A binder for this site on bacterial lactoylglutathione lyase has to cover greasy methionine, leucine and aromatic side chains while accommodating the charged and polar groups among them. The structures described here, like every gain, loss and tie, are computational estimates rather than measurements.

Target sequence: MIDQFGKVMIYVADPQRVAAFWEQTVGFVRVTTQELEGRVLSVELAPAAGHAASLVLFERATVAQMSPELNLGTPSILFGSHDAAGMRSRLEAAGVTVGELAHHGGRTTFNFADPEGNYFAVEQL

Starting minibinder, 91 residues: LTVPDRVIRSAMEFFAKASLDKDFLKTDKPIQKVLEEFKKELSPEAQKDLREYLEAVKEVKAQYPDDGNAFSNVMMPKFYDFLDKLNADMQ

Predicted structure:
């Protein structure tokens, strides 16, 4: 049986730039950086130190060469926030592309885009 | 290139060859070639990490000999884990 949700691989053109967005704008912490030949190959990020789940941002061009048949598309991910409306406002003020707050069935959600146009959803916890 | 860089590049090339050529790992010769290349440059711990990764490639390819997407989906987390172990063991 699965005992925890581990890591999600996301394949991006520029791992360093996308990692800066997750760290500086979204507020994730950097867990690990992997380099190859002086270049950032991957960055692992989590909502907080010791969090069970993490994102691994991998350089897409390198992975495409290793694994020509791999689906490199970004999966749909729903994050939870204790202040979704406040998060949305802060992201908007930082110039992030955000969707409207949606209120349905007692749930509040919105979406946002990273610097490469990958979309993610947030729900109010 | 540093030793970690050369190991990582060799591991990536091995992954790619295994992904594209179902006959690549019919014998253990490709695994033995990579291990011999780095035998004198890696600690026992890093040699073990490399061996486990290469054996994992062989095992997963045997499970998905004709499905490169399945092979890659199973192998990418194992490759990432190998990078993490290698980094720790070469500090």
């Amino acid at each position: 049986m699965i005992d925890q949700f581990g890591k999600v691989m996301i394949y991006v053109a520029d791992p360093q730039r996308v990692a800066a967005f997750w760290e500086q704008t979204v507020g994730f912490v950097r867990v690990t950086t992997q380099e190859l030949e002086g270049r950032v190959l991957s960055v692992e990020l989590a909502p907080a130190a010791g969090h069970a789940a993490s994102l691994v941002l991998f350089e897409r061009a390198t992975v495409a060469q290793m694994s020509p048949e791999l689906n490199l598309g970004t999966p749909s991910i729903l994050f939870g926030s204790h202040d979704a409306a406040g998060m949305r406002s802060r992201l908007e003020a930082a110039g992030v592309t955000v969707g409207e707050l949606a209120h349905h069935g007692g749930r509040t959600t919105f979406n946002f885009a990273d610097p490469e146009g990958n979309y993610f959803a947030v729900e109010q916890l | 290139l540093t030793v970690p860089d050369r190991v990582i590049r060799s591991a990536m090339e091995f992954f790619a060859k295994a992904s594209l050529d179902k006959d690549f790992l019919k014998t253990d010769k490709p695994i033995q070639k990579v291990l011999e290349e780095f035998k004198k440059e890696l600690s026992p711990e890093a040699q073990k990490d490399l061996r486990e990764y290469l054996e994992a490639v062989k095992e997963v390819k045997a499970q998905y000999p004709d499905d490169g997407n399945a092979f890659s989906n199973v192998m990418m987390p194992k490759f990432y884990d190998f990078l993490d172990k290698l980094n720790a063991d070469m500090q």

At the start, binder helix 1 lies against target L36, E37 and M66, while helix 4 crosses the target's strands and reaches its loop at L70. Each design is compared with the template, the best variant so far.

## Design 1: M12->K

The predicted binding outcome for M12->K, against the starting template, is a large loss. Binder M12, in helix 1, nestles against target L36, T62 and M66. The lysine variant cannot be placed reliably, but burying a charge in this greasy patch is a plausible cost. Methionine stays.

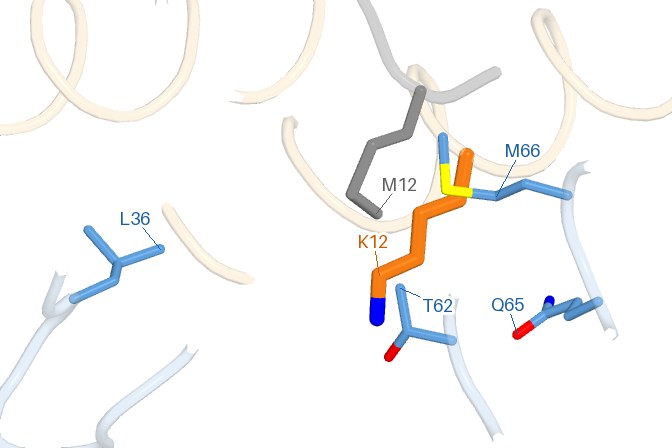
M12->K beside target L36, T62 and M66, with the old side chain gray, the new one orange and target residues blue. Each close-up shows one of several predicted models, with close polar atoms joined by dashes; some don't hold up in repeat predictions, and the text doesn't count them.

## Design 2: A16->R

A16->R is a large predicted gain for binding and enters the template. Both side chains touch target M66 from helix 1, but the longer arginine probably covers it better. Binder F15 also picks up target S67, and binder M76 reaches target L70.

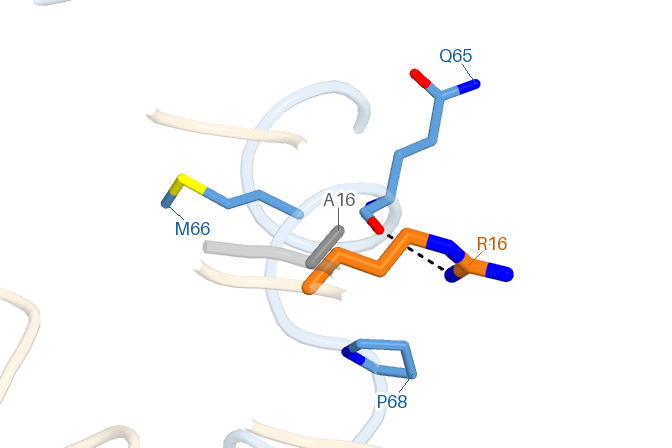
A16->R with target Q65, M66 and P68.

## Design 3: S19->R/L83->M

Carrying S19->R/L83->M, the binder is expected to attach far less firmly. In helix 1, R19 turns serine's hydrogen bond with target E69 into a salt bridge and adds contacts along target M66 to P68. In helix 4, M83 keeps target Q34 and F58 and adds L41. However, binder F15, R16 and L20 lose contacts along that same M66 to P68 stretch. Arginine may displace its neighbors, though neither swap is isolated. Both are dropped.

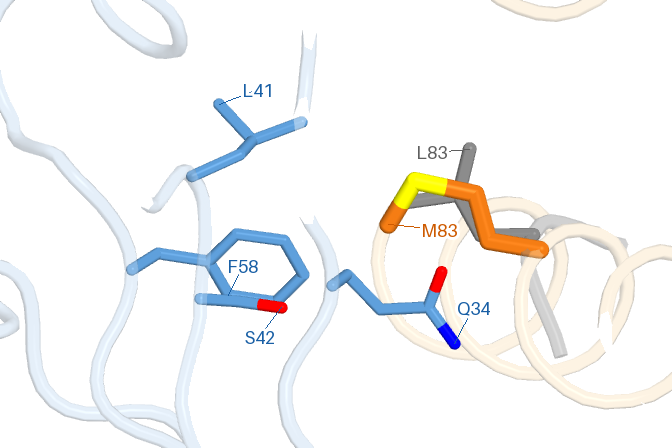
L83->M with target Q34, L41 and F58.

## Design 4: Y80->Q

Should Y80->Q be made, recognition of the target is predicted to continue largely unaltered. Binder Y80, in helix 4, rests on target K7, M9, V56 and F58 and hydrogen-bonds to E44. Glutamine keeps K7 and V56 and bonds to target S42 instead, perhaps offsetting the lost ring. The template keeps tyrosine.

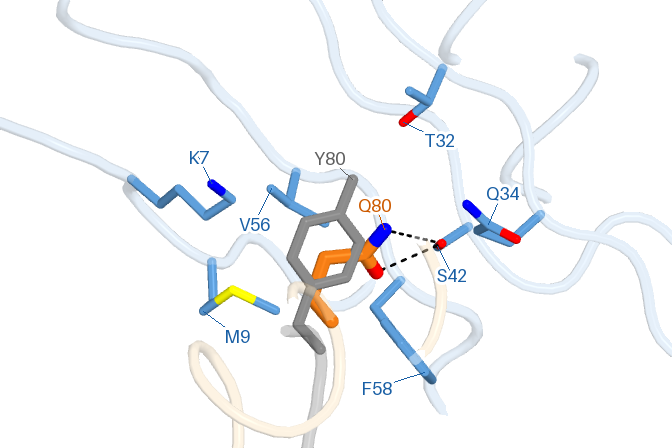
Y80->Q with target K7, M9, S42, V56 and F58.

## Design 5: S72->I

Following S72->I, the binder is modelled to bind much more weakly. Isoleucine, in helix 4, touches target S67 and L70 but cannot make serine's hydrogen bond to S67. Binder N69 also loses its bond to the target N71 backbone, suggesting that branched bulk pushes the helix away from this loop. The swap is set aside.

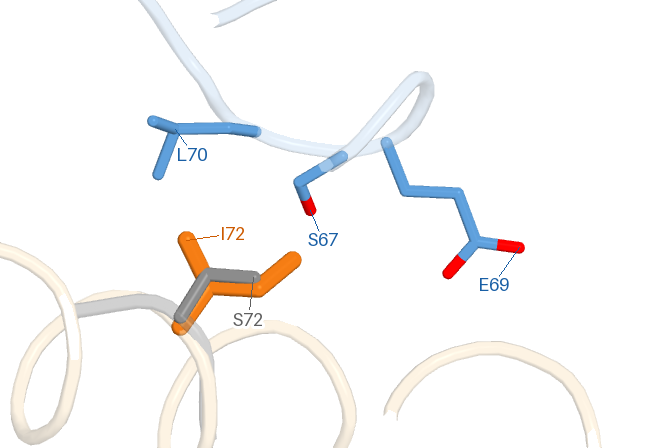
S72->I with target S67, E69 and L70.

## Design 6: D84->N

Against the template, the computed outcome for D84->N is a gain in binding. Binder D84, in helix 4, only grazes target T32 and Q34, whereas asparagine hydrogen-bonds to Q34. A neutral amide can both donate and accept hydrogen bonds and sheds water more easily than a carboxylate, which may explain the gain. N84 carries forward.

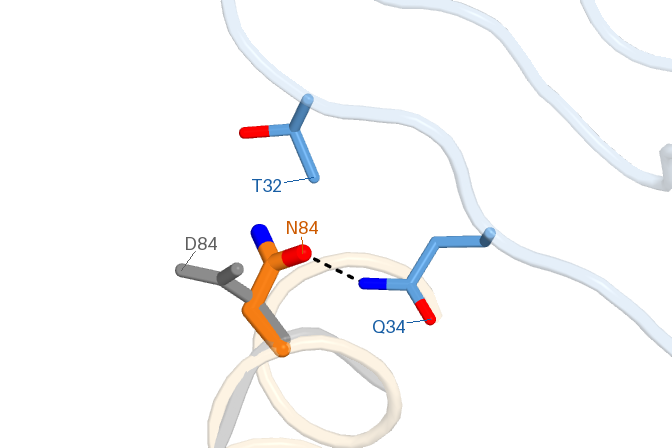
D84->N with target T32 and Q34.

## Design 7: S72->G/N73->Q

S72->G/N73->Q is a predicted gain for binding, and both swaps join the template. Glycine gives up the hydrogen bond to target S67, so that bond appears dispensable here. Glutamine settles against target L70, which the shorter asparagine hardly reaches, and the backbone of binder G68 bonds to target E69. Either swap, or both, could be responsible.

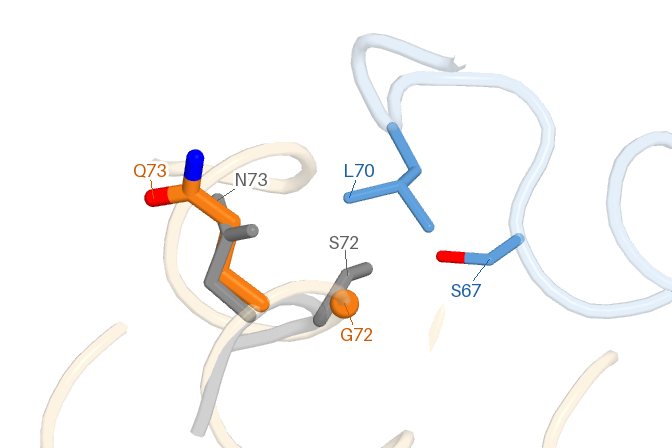
S72->G/N73->Q with target S67 and L70.

## Design 8: L1->Y

Carrying L1->Y, the binder is expected to attach about as firmly. Leucine, in the binder's opening loop, leans on target E37, while tyrosine finds no lasting partner. This terminal contact probably contributes little, and L1 remains.

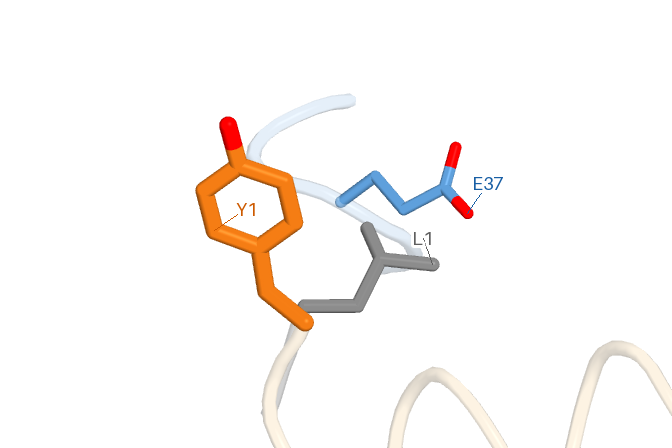
L1->Y with target E37.

## Design 9: Y80->Q

Should Y80->Q be made on the updated template, predicted recognition stays about level. Glutamine again trades the ring's broad packing and its bond to target E44 for a smaller footprint and a bond to target S42. Binder N84 now bonds to E44, possibly compensating. The template is unchanged.

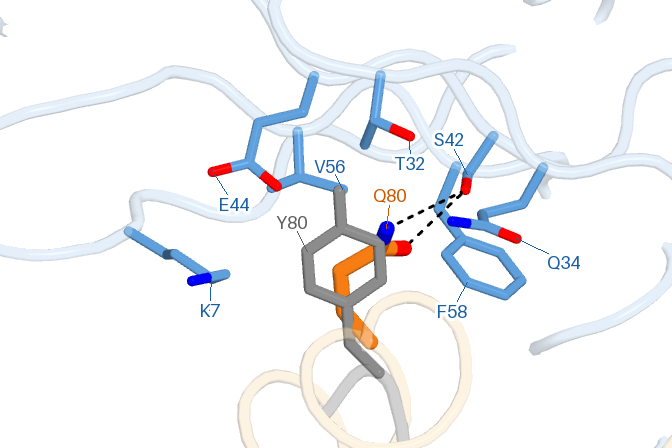
Y80->Q with target K7, S42, E44 and V56.

## Design 10: M12->I/P77->S

Following M12->I/P77->S, modelled binding is about as strong as before. Binder I12 holds target M66 and exchanges L36 for T62, keeping this patch hydrophobic. In helix 4, serine largely gives up proline's contact with target M9. Neither swap is kept.

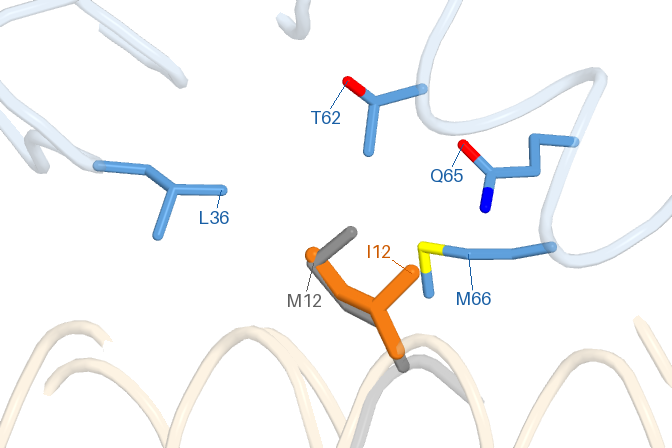
M12->I with target L36, T62 and M66.

## Design 11: M12->I

The predicted binding outcome for M12->I alone is a wash. Isoleucine loses target L36 but still meets M66. Set beside the lysine result, this suggests that hydrophobic character matters more here than methionine's exact shape. The template retains M12.

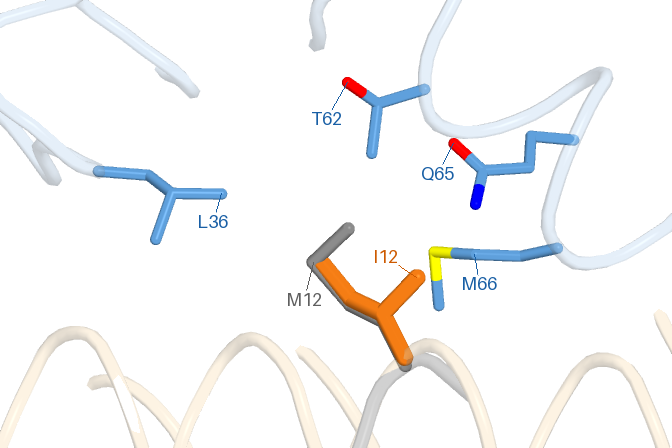
M12->I with target L36, T62, Q65 and M66.

## Design 12: F15->Q/Y80->H

F15->Q/Y80->H is a computed loss for binding. In helix 1, glutamine keeps phenylalanine's contact with target M66 and hydrogen-bonds to S67. Histidine bonds to target K7 but loses M9 and the bond to E44. Since position 80 tolerates glutamine, removing the binder's F15 ring is a reasonable suspect, although histidine may carry its own cost. The pair is discarded.

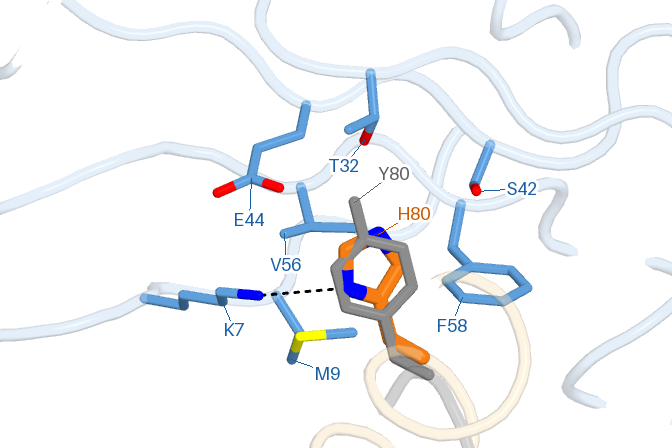
Y80->H with target K7, M9, E44, V56 and F58.

## Design 13: M12->V/L83->Y

Carrying M12->V/L83->Y, the binder is predicted to attach less firmly. Valine keeps target M66 and loses L36. Tyrosine keeps target Q34, adding L41 and a bond to the E35 backbone. The contacts do not explain the decline, since isoleucine at binder position 12 also loses L36 without apparent cost. The template stands.

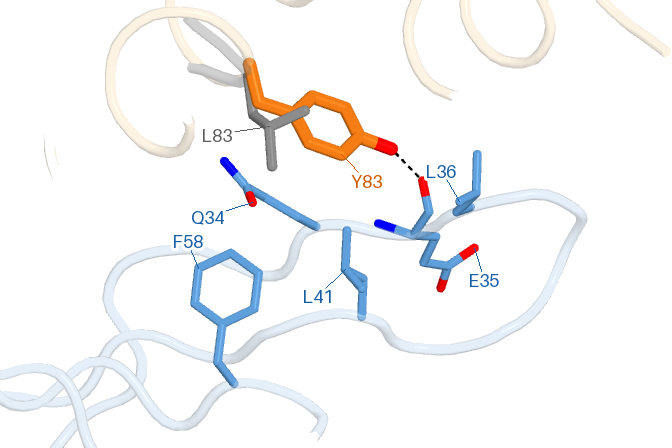
L83->Y with target Q34, E35 and L41.

## Design 14: R16->K

Should R16->K be made, recognition is expected to remain much the same. Lysine lets go of target Q65 but still lies against M66. Both side chains offer a long hydrocarbon stem with a positive tip, which may be what alanine lacks. R16 stays.

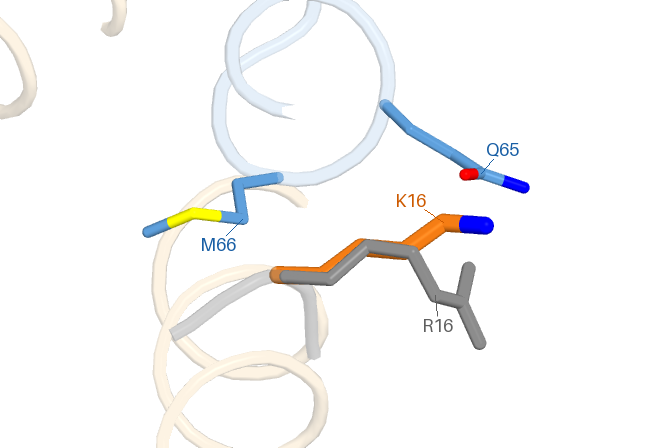
R16->K with target Q65 and M66.

## Design 15: R9->L

Following R9->L, the binder is predicted to bind about as strongly as before. This helix 1 swap replaces a salt bridge to target E37 with hydrophobic contact to target L36. The two may be of similar value, or both minor. Arginine is retained.

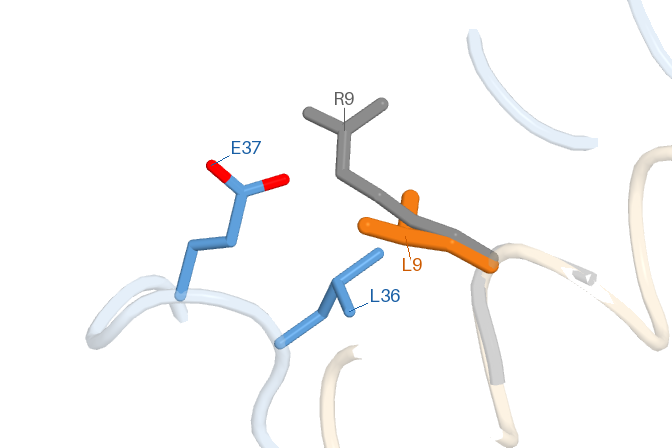
R9->L with target L36 and E37.

## Design 16: M76->D

Relative to the template, the modelled binding outcome for M76->D is a loss. Binder M76, in helix 4, sits among target Y11, F58 and V63. Aspartate keeps both rings and hydrogen-bonds to Y11, but loses V63. The new bond probably cannot repay the cost of placing a charge in nonpolar surroundings, and methionine stays.

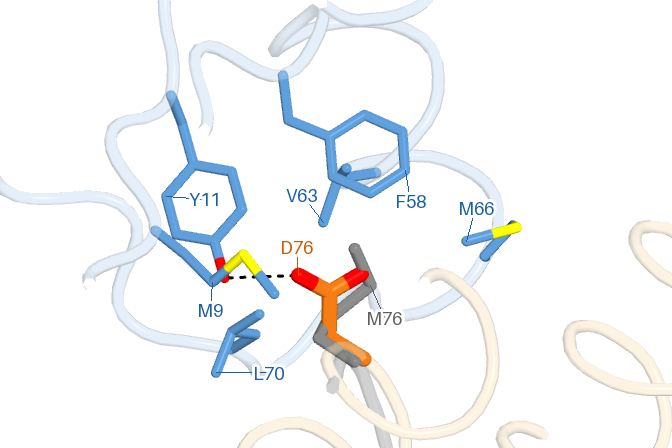
M76->D with target Y11, F58 and V63.

## What this target wants

The highest-ranked variant is design 7, carrying A16->R/S72->G/N73->Q/D84->N. It is predicted to bind far better than the start, and its interface is modelled with confidence.

Final sequence: LTVPDRVIRSAMEFFRKASLDKDFLKTDKPIQKVLEEFKKELSPEAQKDLREYLEAVKEVKAQYPDDGNAFGQVMMPKFYDFLNKLNADMQ

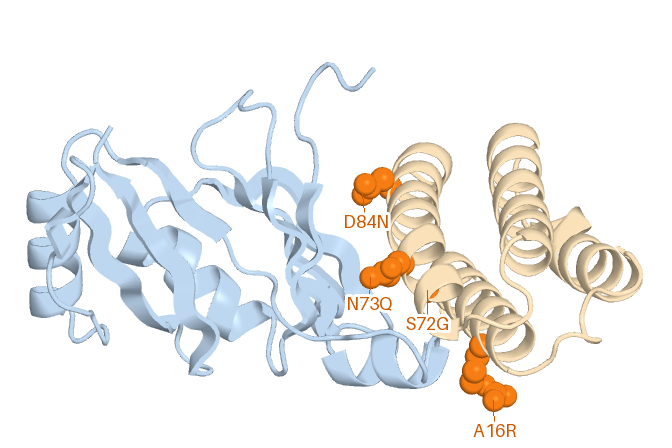
The final complex, with the target pale blue, the binder pale orange and side chains that differ from the start as orange spheres.

On binder helix 1, the predictions favor covering target M66 with a hydrophobic residue at position 12 (methionine or isoleucine), arginine or lysine at 16, and probably phenylalanine at 15. On helix 4, they favor methionine at 76, which shares target F58 with the unvaried binder F79. They also favor glycine at 72 paired with glutamine at 73 beside target L70, and a neutral amide at 84 facing target Q34.

Binder positions 1, 9 and 80 tolerate the single swaps tried. The predictions disfavor lysine at 12 and aspartate at 76, which both bring charge to greasy patches, and branched bulk at 72. Larger residues at 19 and 83 warrant caution, though they are tested only in pairs: they add contacts, yet the designs carrying them rank lower.